Side-chain preferences at a nanobody interface with a DUF86 protein

The target is a DUF86 domain-containing protein from an Actinomycetes bacterium, possibly represented here by a single domain. Its binding site combines a highly charged helical surface with an adjoining loop. The binder is a 113-residue nanobody, and both chains are numbered sequentially, without an antibody numbering scheme.

Target sequence: MDRDRVLAKLDQLRGYLEELRSLVPGSFEGYVRPPVRRACERPLQIVVEAAVDTCALMVAGLRLGLPAEEDDLFSKLADAGVSTADMAERLREMKGLRNLLAHDYPRVDDRIVFETLRSGLGDLEAFMEQVARYPRERASG

Starting nanobody: QVQLQESGGGLVQAGGSLRLSCAASGNTSSIVTMGWYRQAPGKEREFVAAILRRGRAAYADSVKGRFTISRDNAKNTVYLQMNSLKPEDTAVYYCASNSREYWGQGTQVTVSS

In silico complex, binder last:
């Protein structure tokens, strides 16, 4: 049940990530065109949301306690050995960027978003691999 | 709830260098990006450089290769090393956090020929 939900979320995350990679142009000039920029920003937000949801499912499934806030999810998984401490920091950064993209008034600088799309999506792939390798039913023995 | 304080501006000859600093205080744990913008007289404020907490950085084309942004998270401070300065770099430089959410007061940089 929890295992099936985690695996389904990882499949969703993989699909979103593949789609996002296919949309990212090879140059910043291509990225800043309004149709292209808009086409990338929402999938980036969706991918980050799916990663957070995966963390929440794992925290609940492993009974690691209720998080006080979303950032606690990342620490709980690292403390439990699901992901590394470095991965927790990578996820916090990505979530912070997602939160900035969600705000209408303070705009996130297009250059930093493009650089993240160009060179940072591997963090989410590494997260997926860490979760996929972790046995979900260890304590049920 | 974030306060930003720039320093390091001044007058410099073309070809010279300056290092700007921006110290953040208040709720610094909420800061995702820090960066620099600049505004020359009669012009729009423009992006110069920005940096994420883990060091990933981006630059305006006009400064790439000449300017380097860096961050000391322990001091909640971001730096802009400006080399090979040109008269067209003359502007008030503003530190900003989370893109354009919070701003410093600005520091004047003047590059003379």
């Amino acid at each position: 049940m929890d295992r099936d939900r985690v695996l389904a979320k990882l499949d969703q995350l993989r699909g979103y990530l593949e789609e996002l990679r296919s949309l990212v142009p090879g140059s910043f000039e291509g990225y800043v065109r309004p149709p292209v920029r808009r086409a990338c920003e929402r999938p980036l937000q969706i991918v980050v949301e799916a990663a957070v949801d995966t963390c929440a499912l794992m925290v609940a499934g492993l009974r690691l306690g209720l998080p006080a806030e979303e950032d606690d999810l990342f620490s709980k998984l690292a403390d439990a050995g699901v992901s590394t401490a470095d991965m927790a920091e990578r996820l916090r950064e990505m979530k912070g960027l997602r939160n900035l993209l969600a705000h209408d008034y303070p705009r996130v600088d297009d250059r930093i978003v493009f650089e993240t799309l160009r060179s940072g999506l591997g963090d989410l792939e590494a997260f997926m691999e860490q979760v996929a390798r972790y046995p979900r039913e260890r304590a049920s023995g | 709830q974030v306060q930003l304080q720039e320093s390091g501006g001044g007058l410099v000859q073309a070809g010279g260098s300056l290092r700007l600093s921006c110290a953040a205080s208040g709720n610094t744990s909420s800061i995702v990006t820090m960066g620099w913008y600049r505004q020359a007289p009669g012009k729009e404020r423009e992006f110069v450089a920005a940096i994420l907490r883990r060091g990933r950085a981006a630059y305006a084309d006009s400064v790439k290769g000449r300017f380097t942004i860096s961050r000391d998270n322990a001091k909640n401070t971001v730096y802009l090393q400006m080399n090979s300065l040109k008269p067209e770099d003359t502007a008030v430089y503003y530190c900003a956090s989370n893109s354009r959410e919070y701003w410093g007061q600005g520091t004047q940089v003047t590059v003379s020929s």

Initially, the binder's CDR2 lies against target R90, E93, I112 and E115, CDR1 meets target G96 and L100, and CDR3 reaches the target loop around R107 to D109. Each round alters the best design so far, the incumbent, and is compared with it. All structures and effects on binding are computed, and none is measured.

In the first round, T33M/N98L/S99D is predicted to weaken binding. Binder N98 originally packs against target L100, which T33 only grazes, while S99 hydrogen-bonds to the backbone of target R107 and D109. Aspartate could be repelled by D109, but the variant has no reliable pose in which to examine this.

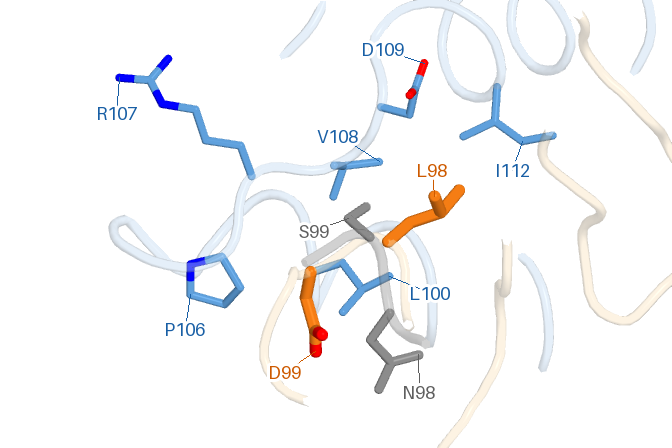
S99D and N98L are overlaid on the earlier pose near target L100, R107 and D109, with old side chains gray, new ones orange and target residues blue. Here and below, any dashes link polar atoms that lie close in one sampled model; the text counts only contacts that most of the models share.

The A57L/R100W variant shows poorer predicted binding and cannot be placed with confidence. Binder A57 lies at the edge of target I112 and E115, and R100 brushes target P106 and R107. Such slight contacts do not explain the loss.

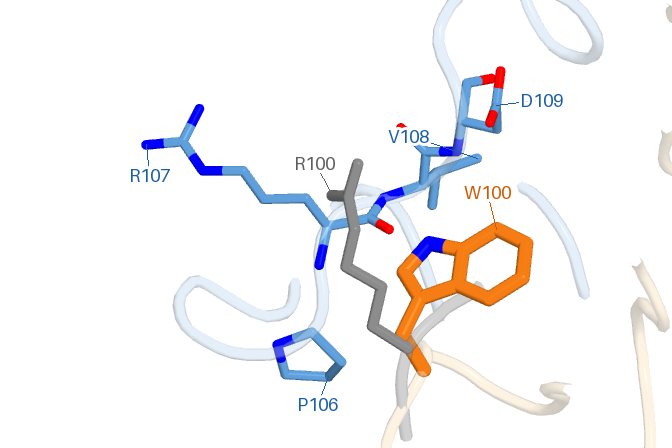
R100W is overlaid on the earlier pose beside target P106 to D109.

The computed effect of A50V/L52E is unfavorable. Binder L52 packs on target E93 and I112, with A50 just reaching the latter. Glutamate would bring a negative charge next to E93, a plausible cost, although the resulting pose is uncertain and valine may also contribute.

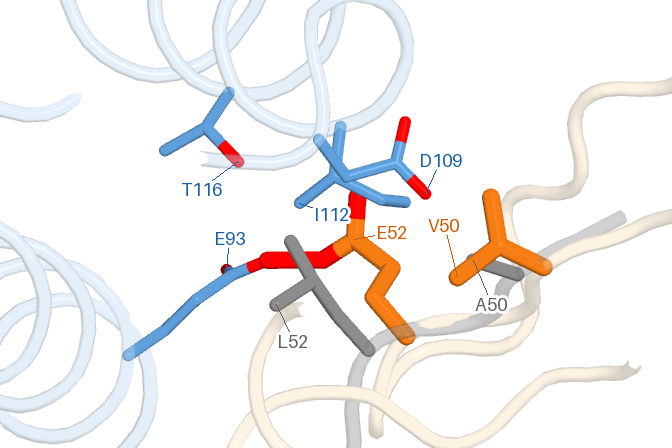
L52E and A50V are shown with target E93, D109, I112 and T116.

T33I/R54G/S99G is a large predicted gain and becomes the incumbent. The more hydrophobic I33 now packs on target L100. Binder R54 had formed a salt bridge with target D86 but also lay near the like charge of target R90, whereas G54 hydrogen-bonds through its backbone to R90 and E93. G99 gives up the serine's hydrogen bonds to the target loop, and binder R56 gains packing on target T116 while approaching R90. Better packing and easier seating may outweigh the lost polar contacts, though no substitution can be credited alone.

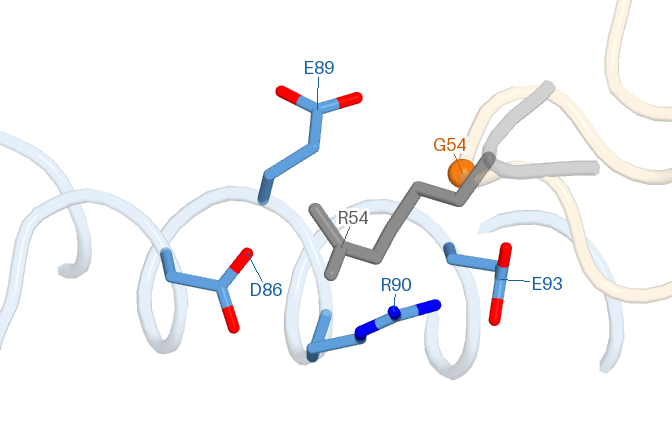
R54G is shown with target D86, E89, R90 and E93.

The V32T/L52R variant shows much poorer predicted binding, with no dependable pose. Threonine adds a hydroxyl where binder V32 packs on target G96 and L100, and arginine lengthens the side chain lying against target E93 and I112. The nearby glutamate evidently does not guarantee that a positive charge will help.

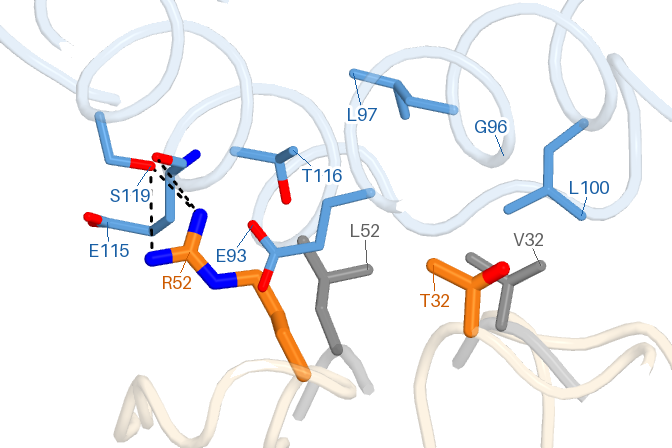
L52R and V32T are shown with target E93, G96, L100 and T116.

For Y59E/R100Y, the computed effect is strongly unfavorable. Binder Y59 only skims target R111, but in this incumbent R100 forms a salt bridge with target D109 and hydrogen-bonds to the backbone of target P106 and R107. Tyrosine cannot supply that charge, which may be why no convincing complex emerges.

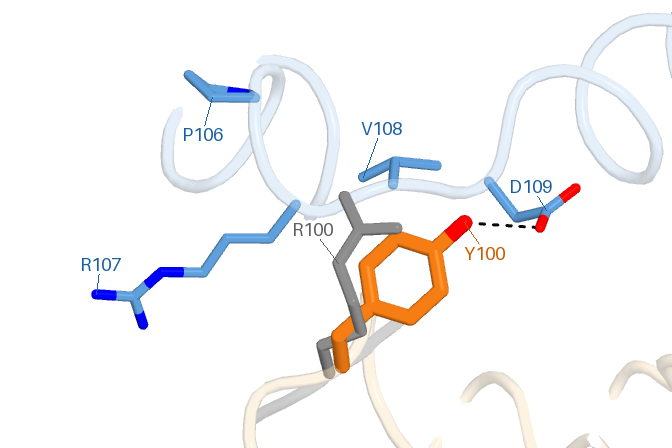
R100Y is shown with target P106 to D109.

Y59R/E101D is a predicted loss. Binder position 59 remains in marginal contact with target R111, while D101 forms a salt bridge with target R107, which the glutamate had hardly reached. The contacts leave the decline unexplained, but show that a new ion pair need not improve a design.

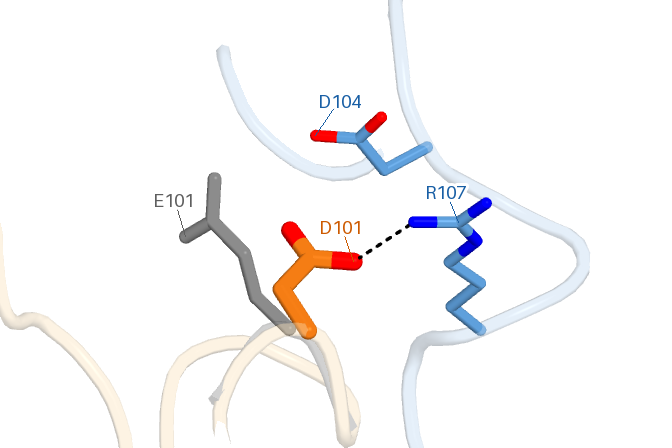
E101D is shown with target D104 and R107.

The G54L/R56I variant shows better predicted binding and is carried forward. Binder L54 packs on target E89, R90 and E93, keeping a backbone hydrogen bond to E93. I56 retains packing on target E115 and T116. It sheds the arginine's salt bridges to target E93 and D123 and its hydrogen bond to target S119, but also its proximity to the positive R90. Binder R53 gains a backbone hydrogen bond to E93, and V32 shifts from target L100 to L97. The aliphatic stems of charged residues appear to offer a useful surface for nonpolar side chains.

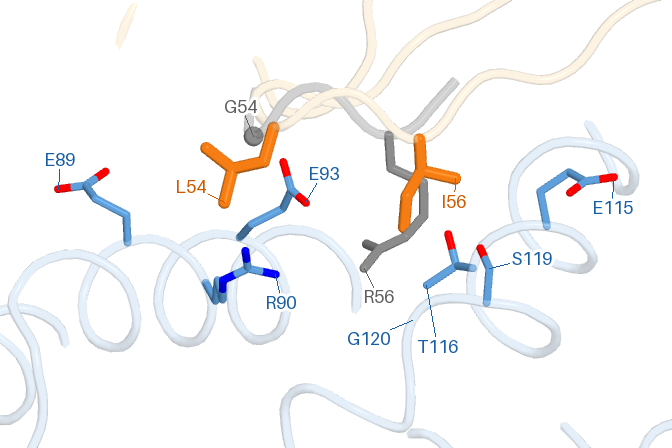
R56I and G54L are shown with target E89, R90, E93, E115 and T116.

The computed effect of L52N/E101L is favorable, making this the incumbent. Binder N52 still packs on target E93 and exchanges contact with target I112 for a hydrogen bond to target T116. L101 packs on target Y105 and removes a negative charge from beside target D104. Binder I33 and A50 now pack on I112 and V32 returns to target L100, although L54 loses its backbone bond to E93. A compact, neutral amide may suit position 52 by bonding to the helix while leaving I112 accessible to its neighbors.

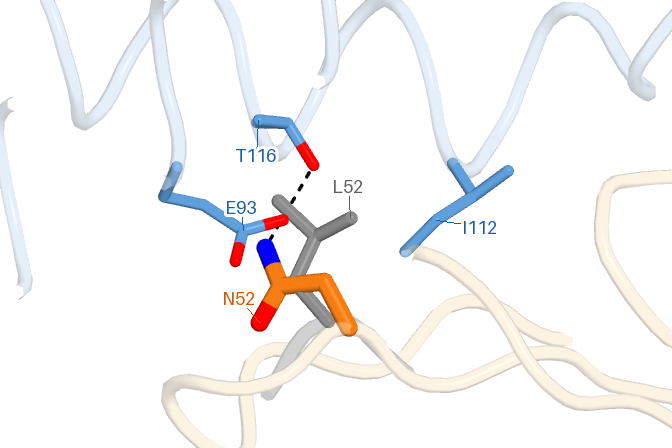
L52N is shown with target E93, I112 and T116.

L54F/I56V/A57P is predicted to be a large setback, and its pose is unresolved. Phenylalanine puts a rigid ring where binder L54 fits against target E89, R90 and E93, valine shortens the side chain on target E115, and proline restricts the CDR2 backbone. Any of these could disturb the fit.

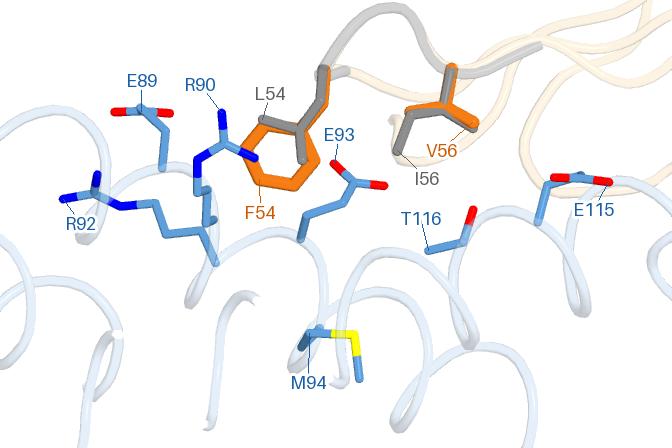
L54F and I56V are overlaid on the earlier pose near target E89, R90, E93 and E115.

The L54R/I56R/L101E variant shows far poorer predicted binding and no trustworthy placement. It restores the starting charges at binder positions that now pack on target R90, E115 and Y105. The result supports the nonpolar residues as a group, perhaps because the earlier repulsions with target R90 and D104 return.

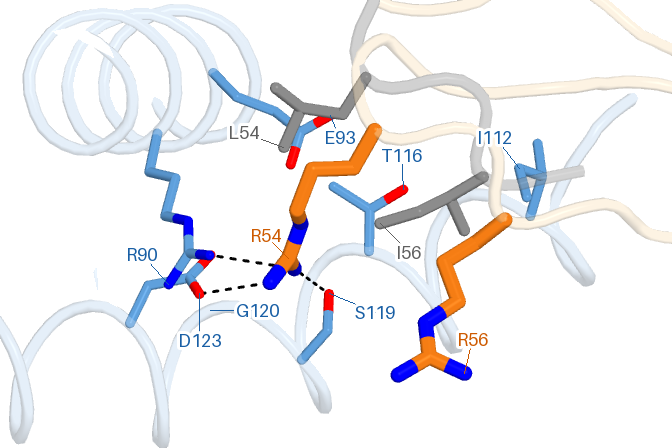
L54R and I56R are shown with target R90, E93, T116 and D123.

For R53I/I56M/L101I, the computed effect is strongly unfavorable, and the binder's position is uncertain. In the incumbent, R53 hydrogen-bonds to the backbone of target R92 and forms both a salt bridge and a backbone hydrogen bond with target E93. Isolating its role is impossible here, but isoleucine cannot reproduce its side-chain bonds, while the other substitutions conservatively reshape the packing on target E115 and Y105.

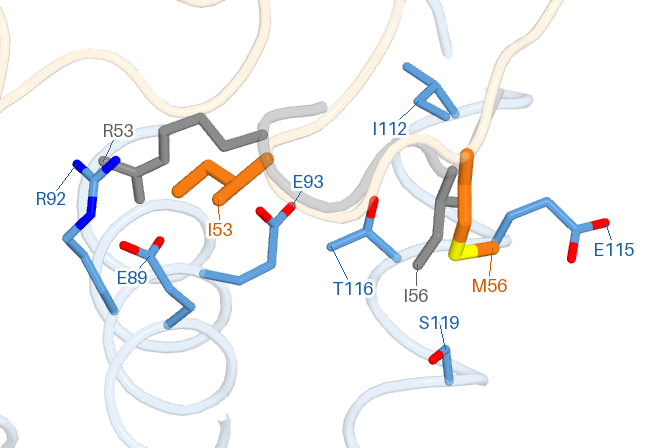
R53I and I56M are shown with target R92, E93, E115 and T116.

R53H/N98A/R100Q is also a large predicted loss without a credible pose. Histidine is shorter than arginine and mostly neutral, so it probably cannot maintain the salt bridge to target E93. Alanine trims the binder side chain resting on target L100, while binder R100 is only lightly engaged with the target loop in this incumbent.

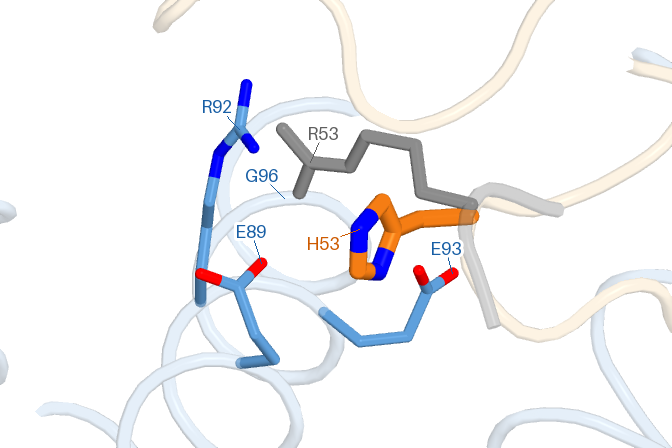
R53H is shown with target E89, R92, E93 and G96.

The N52L/A57T/G99S variant shows much poorer predicted binding. Binder L52 regains target I112 but loses the hydrogen bond to target T116. I33 and A50 no longer pack on I112, and R53 loses its bond to the backbone of target R92. T57 remains peripheral. Binder S99 bonds to target R107 and D109, Y37 to D109, and the L54 backbone to E93, yet these additions do not compensate. The shared packing around I112 may matter more.

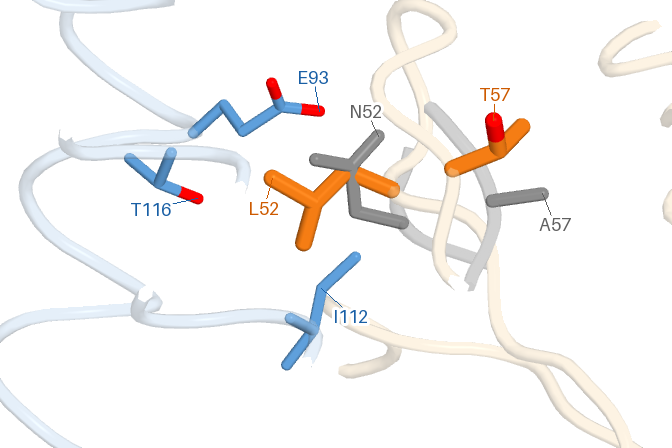
N52L and A57T are shown with target E93, I112 and T116.

The computed effect of R53N/L54D/Y59W is strongly unfavorable, leaving no reliable model of the complex. Asparagine removes the binder's charge partner for target E93, and aspartate replaces leucine packing with an acid near target E89 and E93. Binder Y59 bonds to target R111 through its backbone, so the role of tryptophan is less clear.

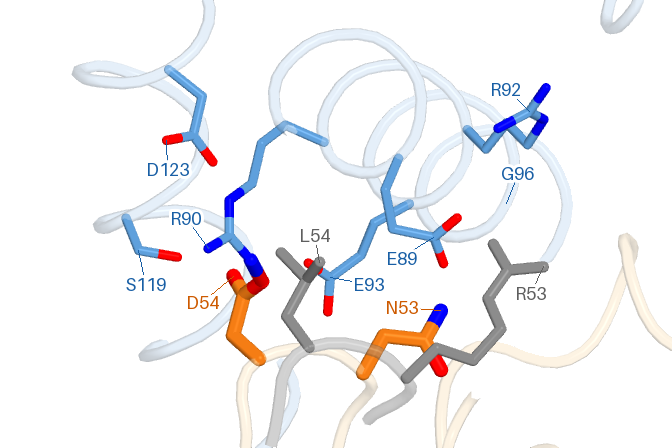
L54D and R53N are shown with target E89, R90, R92 and E93.

I51L/L54H/R100I is predicted to weaken binding greatly, again with an uncertain pose. Binder I51 only grazes target I112, as R100 does the target loop. Replacing the leucine on target E89, R90 and E93 with a polar ring is therefore the most evident suspect, though this remains an inference.

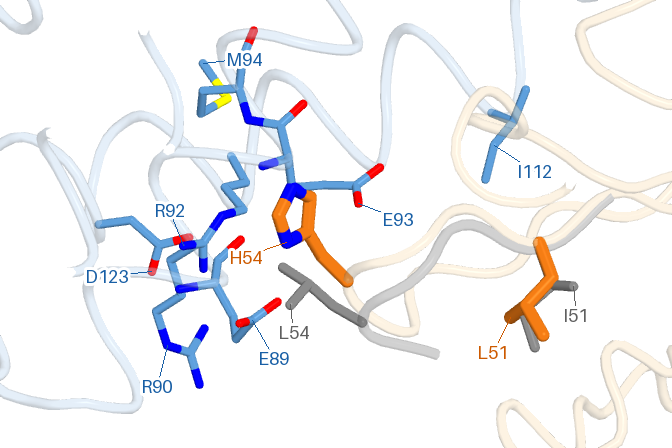
L54H and I51L are overlaid on the earlier pose near target R90, E93 and I112.

The A57I/L101Y variant shows poorer predicted binding. Binder I57 still makes little contact with target I112 and E115, while Y101 packs on target D104 and R107 instead of Y105. Binder N52 gains a hydrogen bond to target E93, and I56 gains packing on target T116. Leaving Y105 may be costly, but a penalty from enlarging position 57 cannot be excluded.

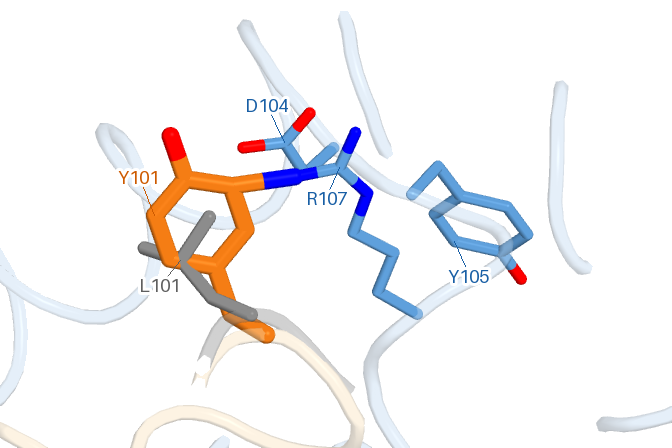
L101Y is shown with target D104, Y105 and R107.

The best design overall is the incumbent from round nine. It carries T33I/L52N/R54L/R56I/S99G/E101L, has a confidently modelled interface, and is predicted to bind far better than the starting nanobody.

Final nanobody: QVQLQESGGGLVQAGGSLRLSCAASGNTSSIVIMGWYRQAPGKEREFVAAINRLGIAAYADSVKGRFTISRDNAKNTVYLQMNSLKPEDTAVYYCASNGRLYWGQGTQVTVSS

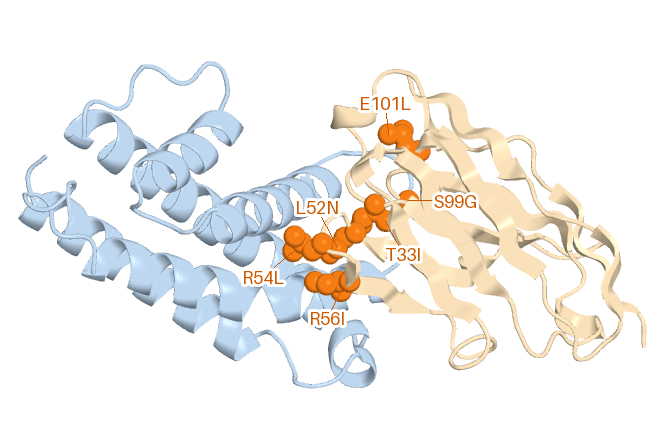
The final complex is shown with the target pale blue, the binder pale orange and the side chains that differ from the start as orange spheres.

For this target, the predictions favor largely nonpolar packing secured by selected polar bonds. CDR2 carries much of the interface, with arginine at binder position 53 for target R92 and E93, a compact amide at 52 for target T116, leucine at 54 across target E89, R90 and E93, and isoleucine at 56 on target E115. Binder V32, I33 and N98 cover target L100, while I33, A50 and A58 surround target I112. Framework F47 rests on target D109 and R111, and the Y59 backbone bonds to R111. In CDR3, the favored combination is glycine at 99, the original arginine at 100 and leucine at 101 against target Y105.

The predictions argue against charges at binder positions 52, 54, 56 and 101, rings at 54, larger residues at 57, and replacing R53. Because substitutions were always made in groups, these preferences are better supported in combination than individually. Above all, added salt bridges and hydrogen bonds do not reliably improve predicted binding at this site, despite its many charges.